# Reading a Greasy Patch with Acidic Edges: A Nanobody Against a DUF2750 Protein

How does a binder hold a surface that is oily in the middle and charged at the edges? The target is the DUF2750 domain-containing protein from Exiguobacterium. At this site its W12, I48, L50, P51, L54 and W59 offer hydrophobic surface, while E7, D9, D53, D65 and D66 bring negative charge. A binder must cover the first group without stranding its own polar groups, and find partners among the second.

The binder is a nanobody, numbered sequentially along the chain shown. Structures and binding outcomes alike are computed by structure prediction, not measured in a lab.

Target sequence: MFGLSAETDNGWAYAPSIIETTDVLLFFSTPEGALACKAEEWEDYHLIELPLDLFVAGWLPNMADDGLLCGLDWSSDLKGMEYDPETVLETIEEAN

Starting nanobody: EVQLVESGGGLVQAGGSLRLSCVASGITSSLDQIAWYRQPPGNERDWVATIFGGRRLYADSVKGRFTVSRDNAKNTLYLQMNSLEPEDTATYYCWDYTTDIWGQGTLVTVSS

Each step below makes one or two substitutions in the current best design, called the parent. Try to guess each outcome before reading on.

## CDR2 and CDR3 over W59, N62 and L54

Begin with Y58 in the binder's CDR2. Its backbone hydrogen-bonds to the target's N62, and its side chain has no listed contact. Is it true that Y58V would outperform the parent? False: the two are predicted to tie, and the parent stays. V58 keeps the same backbone bond to N62. That bond doesn't depend on the side chain's chemistry, which probably explains the small effect.

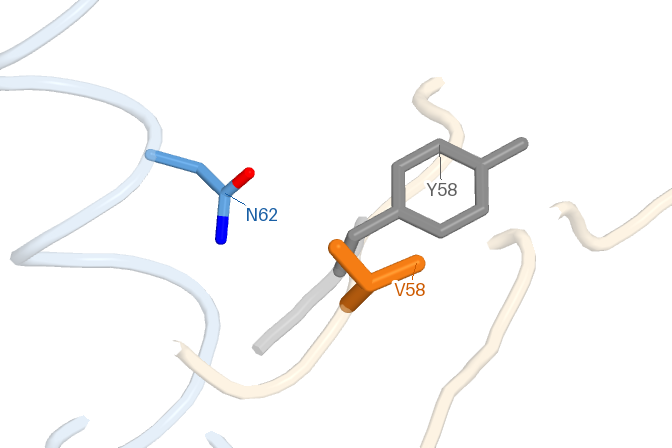
Close-up of Y58V near the target's N62, with the old side chain in gray, the new one in orange and the target in blue. The close-ups each come from a single predicted structure, whose polar contacts are dashed; the description keeps to bonds found in a majority of the models.

The next step pairs R55H in CDR2 with Y97Q in CDR3. R55 lies against the target's W59 and forms a salt bridge with D66; Y97 rests on P51 and L54. Would the pair hurt the binder's grip? Yes, binding is predicted to weaken, so the parent stays. The model places neither new side chain reliably. Q97 swaps an aromatic ring for a polar chain beside hydrophobic residues, a likely cost, but the pair can't tell us which substitution does the damage.

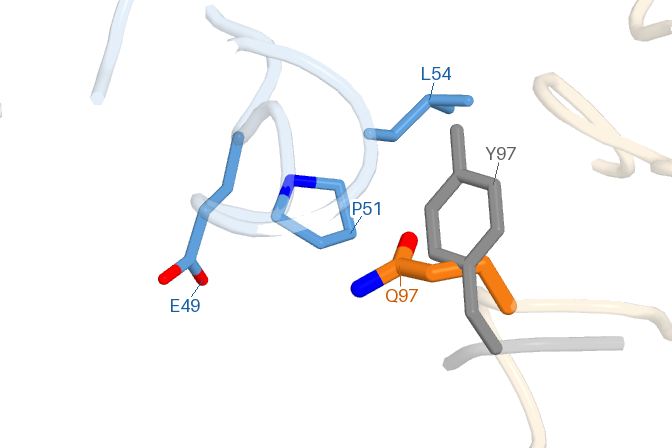
Close-up of Y97Q, laid onto the earlier design's pose, near the target's E49, P51 and L54.

Now L57 in CDR2, which covers the target's W59 and N62. With acids nearby, a positive charge might look attractive. Is L57K affinity-enhancing, affinity-reducing or neutral? It is predicted to be affinity-reducing, and the parent is unchanged. K57 has no dependable position in the model. A charged side chain is probably a poor replacement for an oily one against W59.

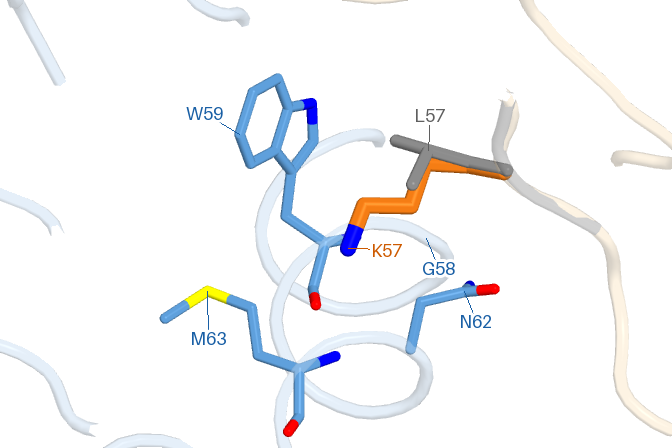
Close-up of L57K, laid onto the earlier design's pose, near the target's G58, W59, N62 and M63.

Suppose L57 becomes histidine while its neighbor changes too: L57H with Y58E. The old L57 touches W59 and N62, and the old Y58 offers its backbone to N62. Does this double variant outperform the parent? No, it is predicted to underperform, and the parent carries on. Neither new residue settles into a pose worth trusting. E58 adds negative charge to a neighborhood that already holds the target's D65 and D66, which may contribute, though the two effects remain tangled.

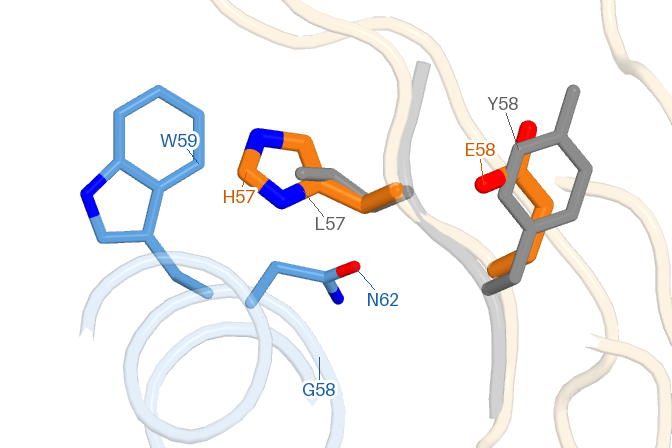
Close-up of L57H and Y58E near the target's G58, W59 and N62.

Return to R55, with its contact to W59 and its salt bridge to D66. R55K keeps the positive charge. Would it hurt the grip? Yes, the model expects weaker binding, and the parent holds its place. K55 is not confidently positioned. Charge alone therefore seems insufficient here; lysine lacks arginine's flat, broad end group, which is better suited to covering an aromatic residue such as W59.

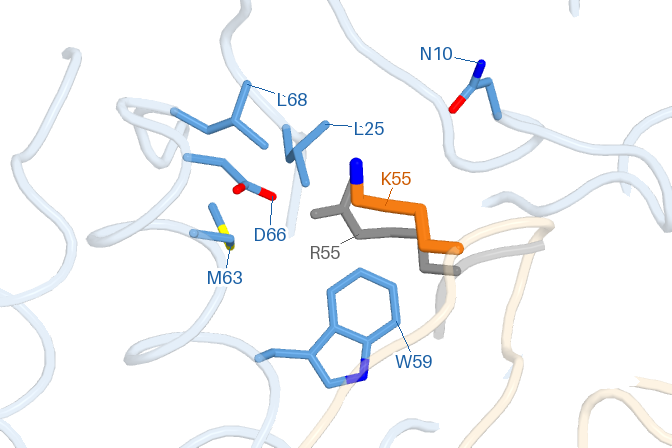
Close-up of R55K near the target's N10, L25, W59, M63, D66 and L68.

## CDR3 against I48, P51 and L54

Here S29G in CDR1 comes with Y97F in CDR3. S29 has no steady contact with the target, while Y97 sits on P51 and L54. Removing one hydroxyl from Y97 is a tiny change. How would you classify the pair? It is predicted to be strongly affinity-enhancing, and it becomes the new parent.

F97 still covers P51 and L54 and now reaches I48 as well. Elsewhere, D32 gains a hydrogen bond to the target's S5, R55 reaches L25 and L57 reaches G58. G29 still has no steady contact. The likely reason is that F97 suits this hydrophobic patch without a hydroxyl to accommodate, although S29G came along and its share is unknown.

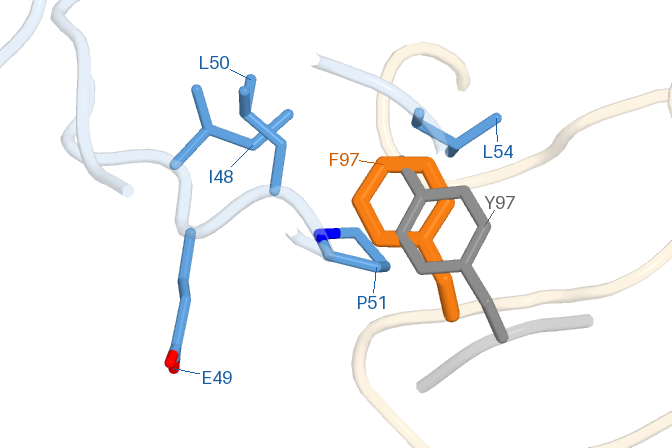
Close-up of Y97F near the target's I48, E49, L50, P51 and L54.

## CDR2 from T8 to N62

In this parent, L57 covers G58, W59 and N62, while R56 makes only light contact with D9 and N62. The step is R56N with L57N. True or false: the double variant beats the parent? False, it is predicted to do far worse, and the parent remains. Neither asparagine has a confident placement. Putting a polar side chain at 57 probably gives up hydrophobic cover over W59, but the loss of R56's positive charge is mixed into the same result.

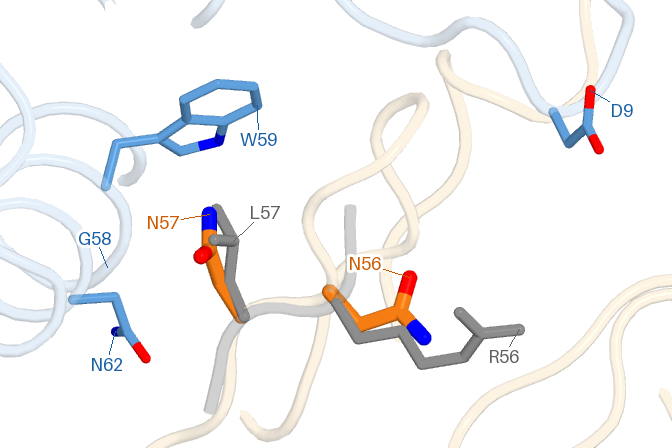
Close-up of R56N and L57N near the target's D9, G58, W59 and N62.

What about a milder replacement at 57? L57T arrives with S30R in CDR1, where S30 leans on the target's H46. L57 again covers G58, W59 and N62. Does the pair harm binding? Yes, severely, by prediction, so the parent is kept. Both new side chains lack a trustworthy pose. Threonine is shorter and more polar than leucine, so it likely covers less of W59; how much S30R adds to the loss is unresolved.

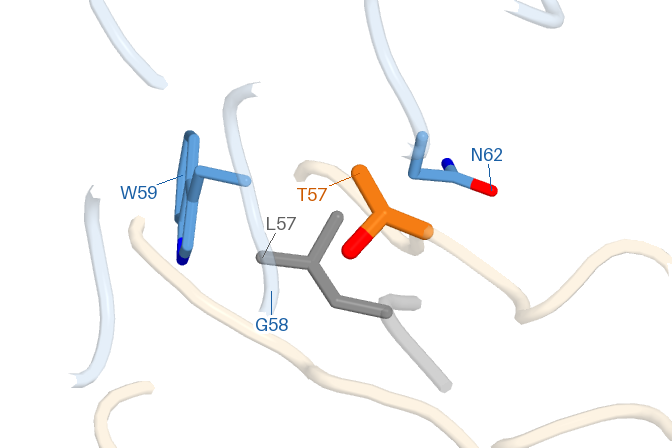
Close-up of L57T near the target's G58, W59 and N62.

Next, G54Y joins R55K. G54 lightly brushes A6, T8 and D9 of the target, and R55 now lies on L25 and W59. Is the pair enhancing, reducing or neutral? Strongly affinity-reducing, the model predicts, and the parent stays. Neither residue is placed with confidence. R55K alone also lost ground in the original design, so it may well contribute here, but the bulky tyrosine replacing G54 could be just as important.

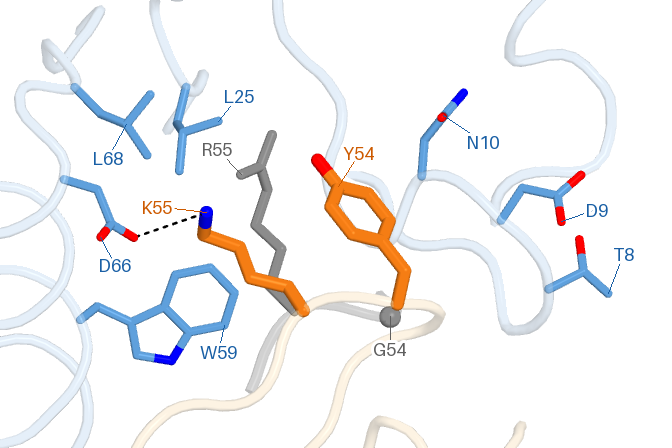
Close-up of G54Y and R55K near the target's T8, D9, N10, L25, W59, D66 and L68.

## CDR3 and CDR1, from L54 to E7

If phenylalanine works at 97, would a larger aromatic work too? F97W is paired with L57H. F97 touches I48, P51 and L54; L57 touches G58, W59 and N62. Does the variant outperform the parent? No, it is predicted to be weaker, and the parent continues.

This time the new residues are visible. W97 holds P51 and L54 and gains a hydrogen bond to the backbone of E49, but loses I48. H57 keeps W59 and N62 but loses G58. Farther off, D32 ends up near the like-charged E7, and R70 loses its bond to E7's backbone. Reduced hydrophobic cover is a plausible cause, shared between two positions.

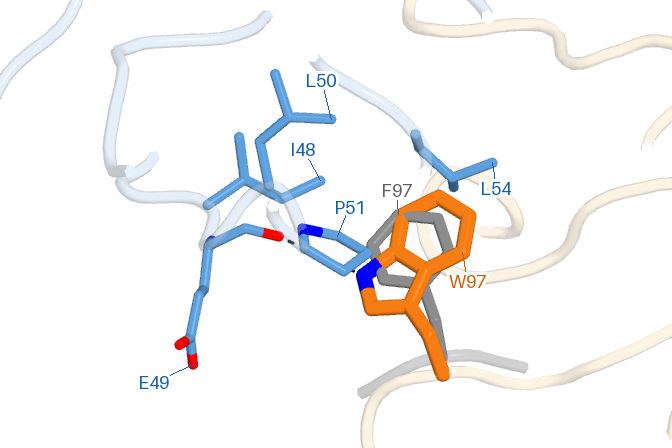
Close-up of F97W near the target's I48, E49, L50, P51 and L54.

R55H returns, now beside L31A in CDR1. L31 only grazes the target's E7, and R55 rests on L25 and W59. Would this pair loosen the grip? No, it is predicted to improve it, and it becomes the new parent.

A31 sits against E7 and bonds to it through its backbone. H55 keeps W59 but gives up L25, and R70 loses its contacts with E7. Histidine's aromatic ring is a reasonable partner for W59, which may be why the arginine can be spared. Still, L31A shares the credit, and R55H also appeared in an earlier pair that lost.

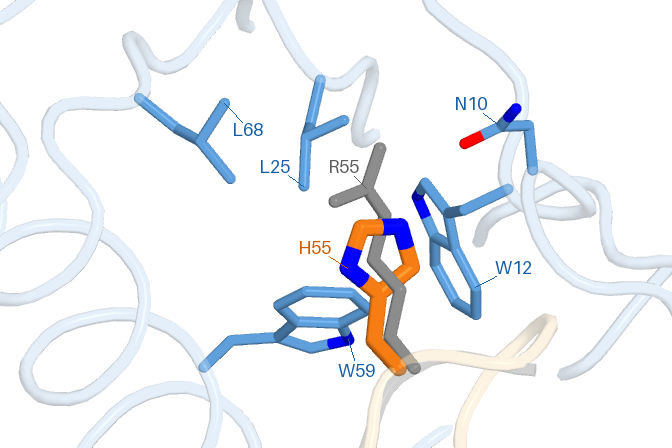
Close-up of R55H near the target's N10, W12, L25, W59 and L68.

Two aromatic swaps follow: L57F and F97Y. L57 covers G58, W59 and N62, and F97 covers I48, L50, P51 and L54. How does the pair classify? As strongly affinity-reducing, by prediction, leaving the parent in place. Neither ring has a pose the model supports. Is the trouble the bulk at 57, the hydroxyl at 97, or both? This step alone cannot say.

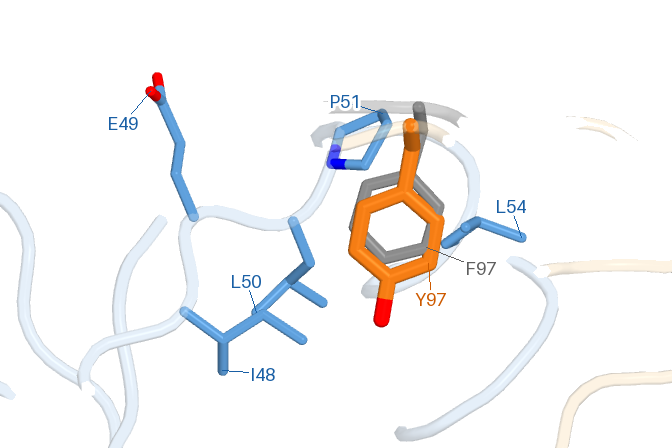
Close-up of F97Y, laid onto the earlier design's pose, near the target's I48, E49, L50, P51 and L54.

So test F97Y by itself, with F97 still touching I48, L50, P51 and L54. True or false: it outperforms the parent? False, it is predicted to fall far behind, and the parent stands. Y97 again lacks a confident position. With nothing else changed, the added hydroxyl is enough to bring a large predicted loss, probably because a polar group is unwelcome against this hydrophobic patch.

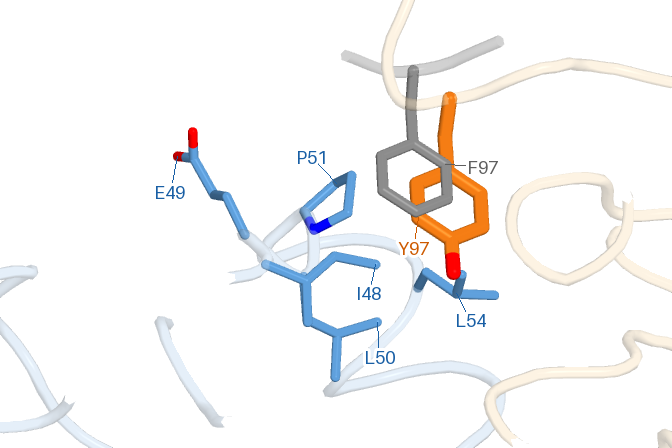
Close-up of F97Y alone near the target's I48, E49, L50, P51 and L54.

## CDR2 against W12 and W59

F52 in CDR2 touches W12, L54 and W59. F52I trades its ring for a smaller, still oily side chain. Would that hurt binding? No, the model predicts an improvement, and F52I joins the parent.

I52 keeps W12 and W59 but releases L54, which T50 now touches. S30 gains a hydrogen bond to E7 and Y37 one to D53, while F97 loses L50. Isoleucine preserves the hydrophobic character needed beside the two tryptophans; the new polar contacts may supply the gain, though the contacts alone don't prove it.

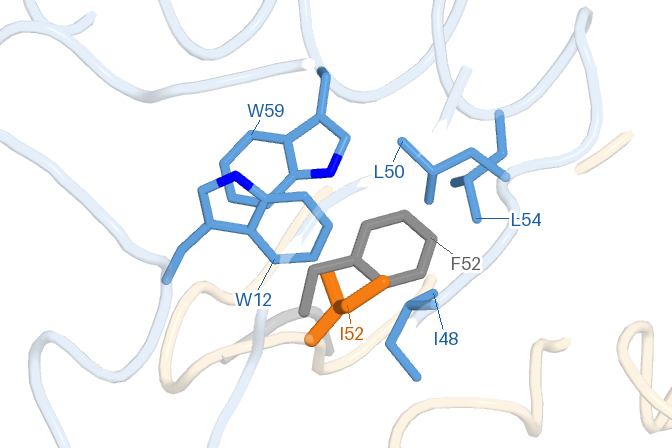
Close-up of F52I near the target's W12, I48, L50, L54 and W59.

Can a larger aromatic at 55 do better still? H55Y comes with D32L in CDR1. H55 touches W59, and D32 hydrogen-bonds to S5. Enhancing, reducing or neutral? Strongly affinity-reducing, by prediction, so the parent is retained.

Y55 actually touches more: N10, W12 and W59. Q33 also reaches I48. But L32 has no steady target contact, so the bond to S5 disappears, as do S30's bond to E7, T50's contact with L54 and G53's backbone bond with W12. Lost polar bonds plausibly outweigh the added packing, but the two substitutions can't be judged separately.

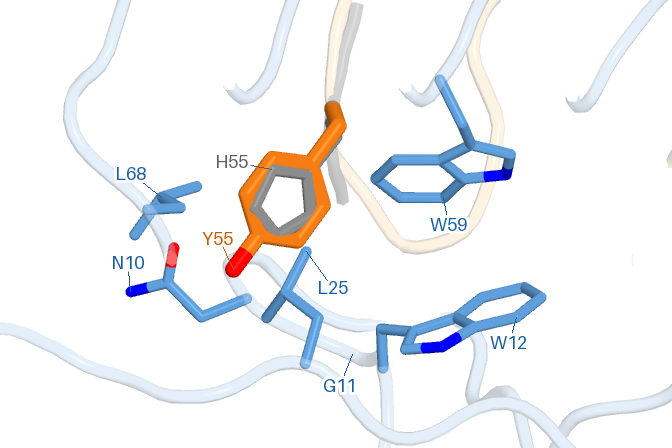
Close-up of H55Y near the target's N10, G11, W12, L25, W59 and L68.

Finally, consider G53, whose backbone hydrogen-bonds with the backbones of G11 and W12. G53R adds a long, charged side chain. Does it beat the parent? No, it is predicted to be far weaker, and the parent is unchanged. R53 has no reliable pose. Glycine has no side chain to accommodate where the two backbones meet, so arginine's bulk is the likely problem.

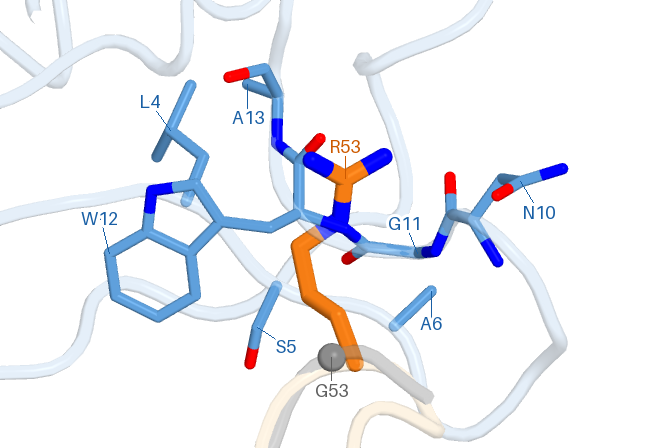
Close-up of G53R, laid onto the earlier design's pose, near the target's L4, S5, A6, N10, G11, W12 and A13.

The overall best is therefore the parent that took on F52I. It carries S29G, L31A, F52I, R55H and Y97F, and is predicted to bind far better than the starting nanobody.

Best design: EVQLVESGGGLVQAGGSLRLSCVASGITGSADQIAWYRQPPGNERDWVATIIGGHRLYADSVKGRFTVSRDNAKNTLYLQMNSLEPEDTATYYCWDFTTDIWGQGTLVTVSS

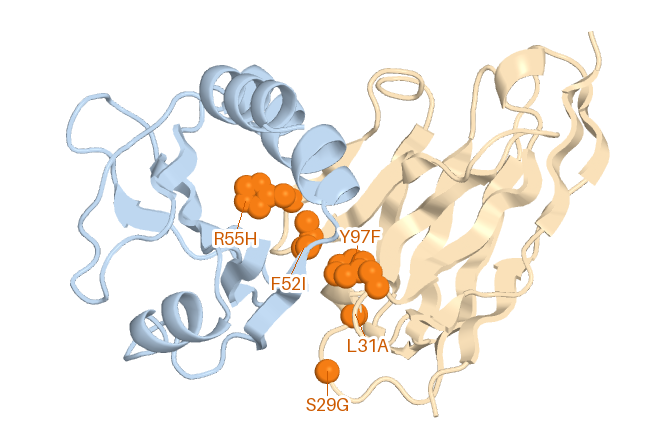
The whole final complex, with the target in pale blue, the binder in pale orange and the side chains that differ from the start as orange spheres.

## What this target wants from a binder

The predictions favor a hydrophobic core with little tolerance for misplaced polarity. At binder position 97, phenylalanine is the clear preference, set against the target's I48, P51 and L54. Tyrosine there is costly even on its own; glutamine and tryptophan also appear in losing variants, but always with a partner. W47 adds cover over L54, A57 and G58 and was never varied.

At 57, leucine is favored over W59 and N62. Lysine loses on its own, while histidine, asparagine, threonine and phenylalanine lose only in pairs, so their individual costs are less certain. At 52, isoleucine beats phenylalanine beside W12 and W59.

Position 55 needs a partner for W59. Histidine serves in the best design, lysine is disfavored, and tyrosine remains unresolved because D32L accompanied it. Position 53 should stay glycine, leaving its backbone free to meet G11 and W12. At 58 the backbone bond to N62 matters more than the side chain, since valine and tyrosine tie.

Around the edges, modest polar contacts look worth keeping: S30 and the backbone of A31 with E7, D32 with S5, Y37 with D53, and K63 with D65 and N62. D60 sits near the like-charged D65, a possible weakness that no step explores. Above all, the predictions advise against adding charge simply because acids are nearby: lysine at 55 or 57 and arginine at 53 all lose when tested alone.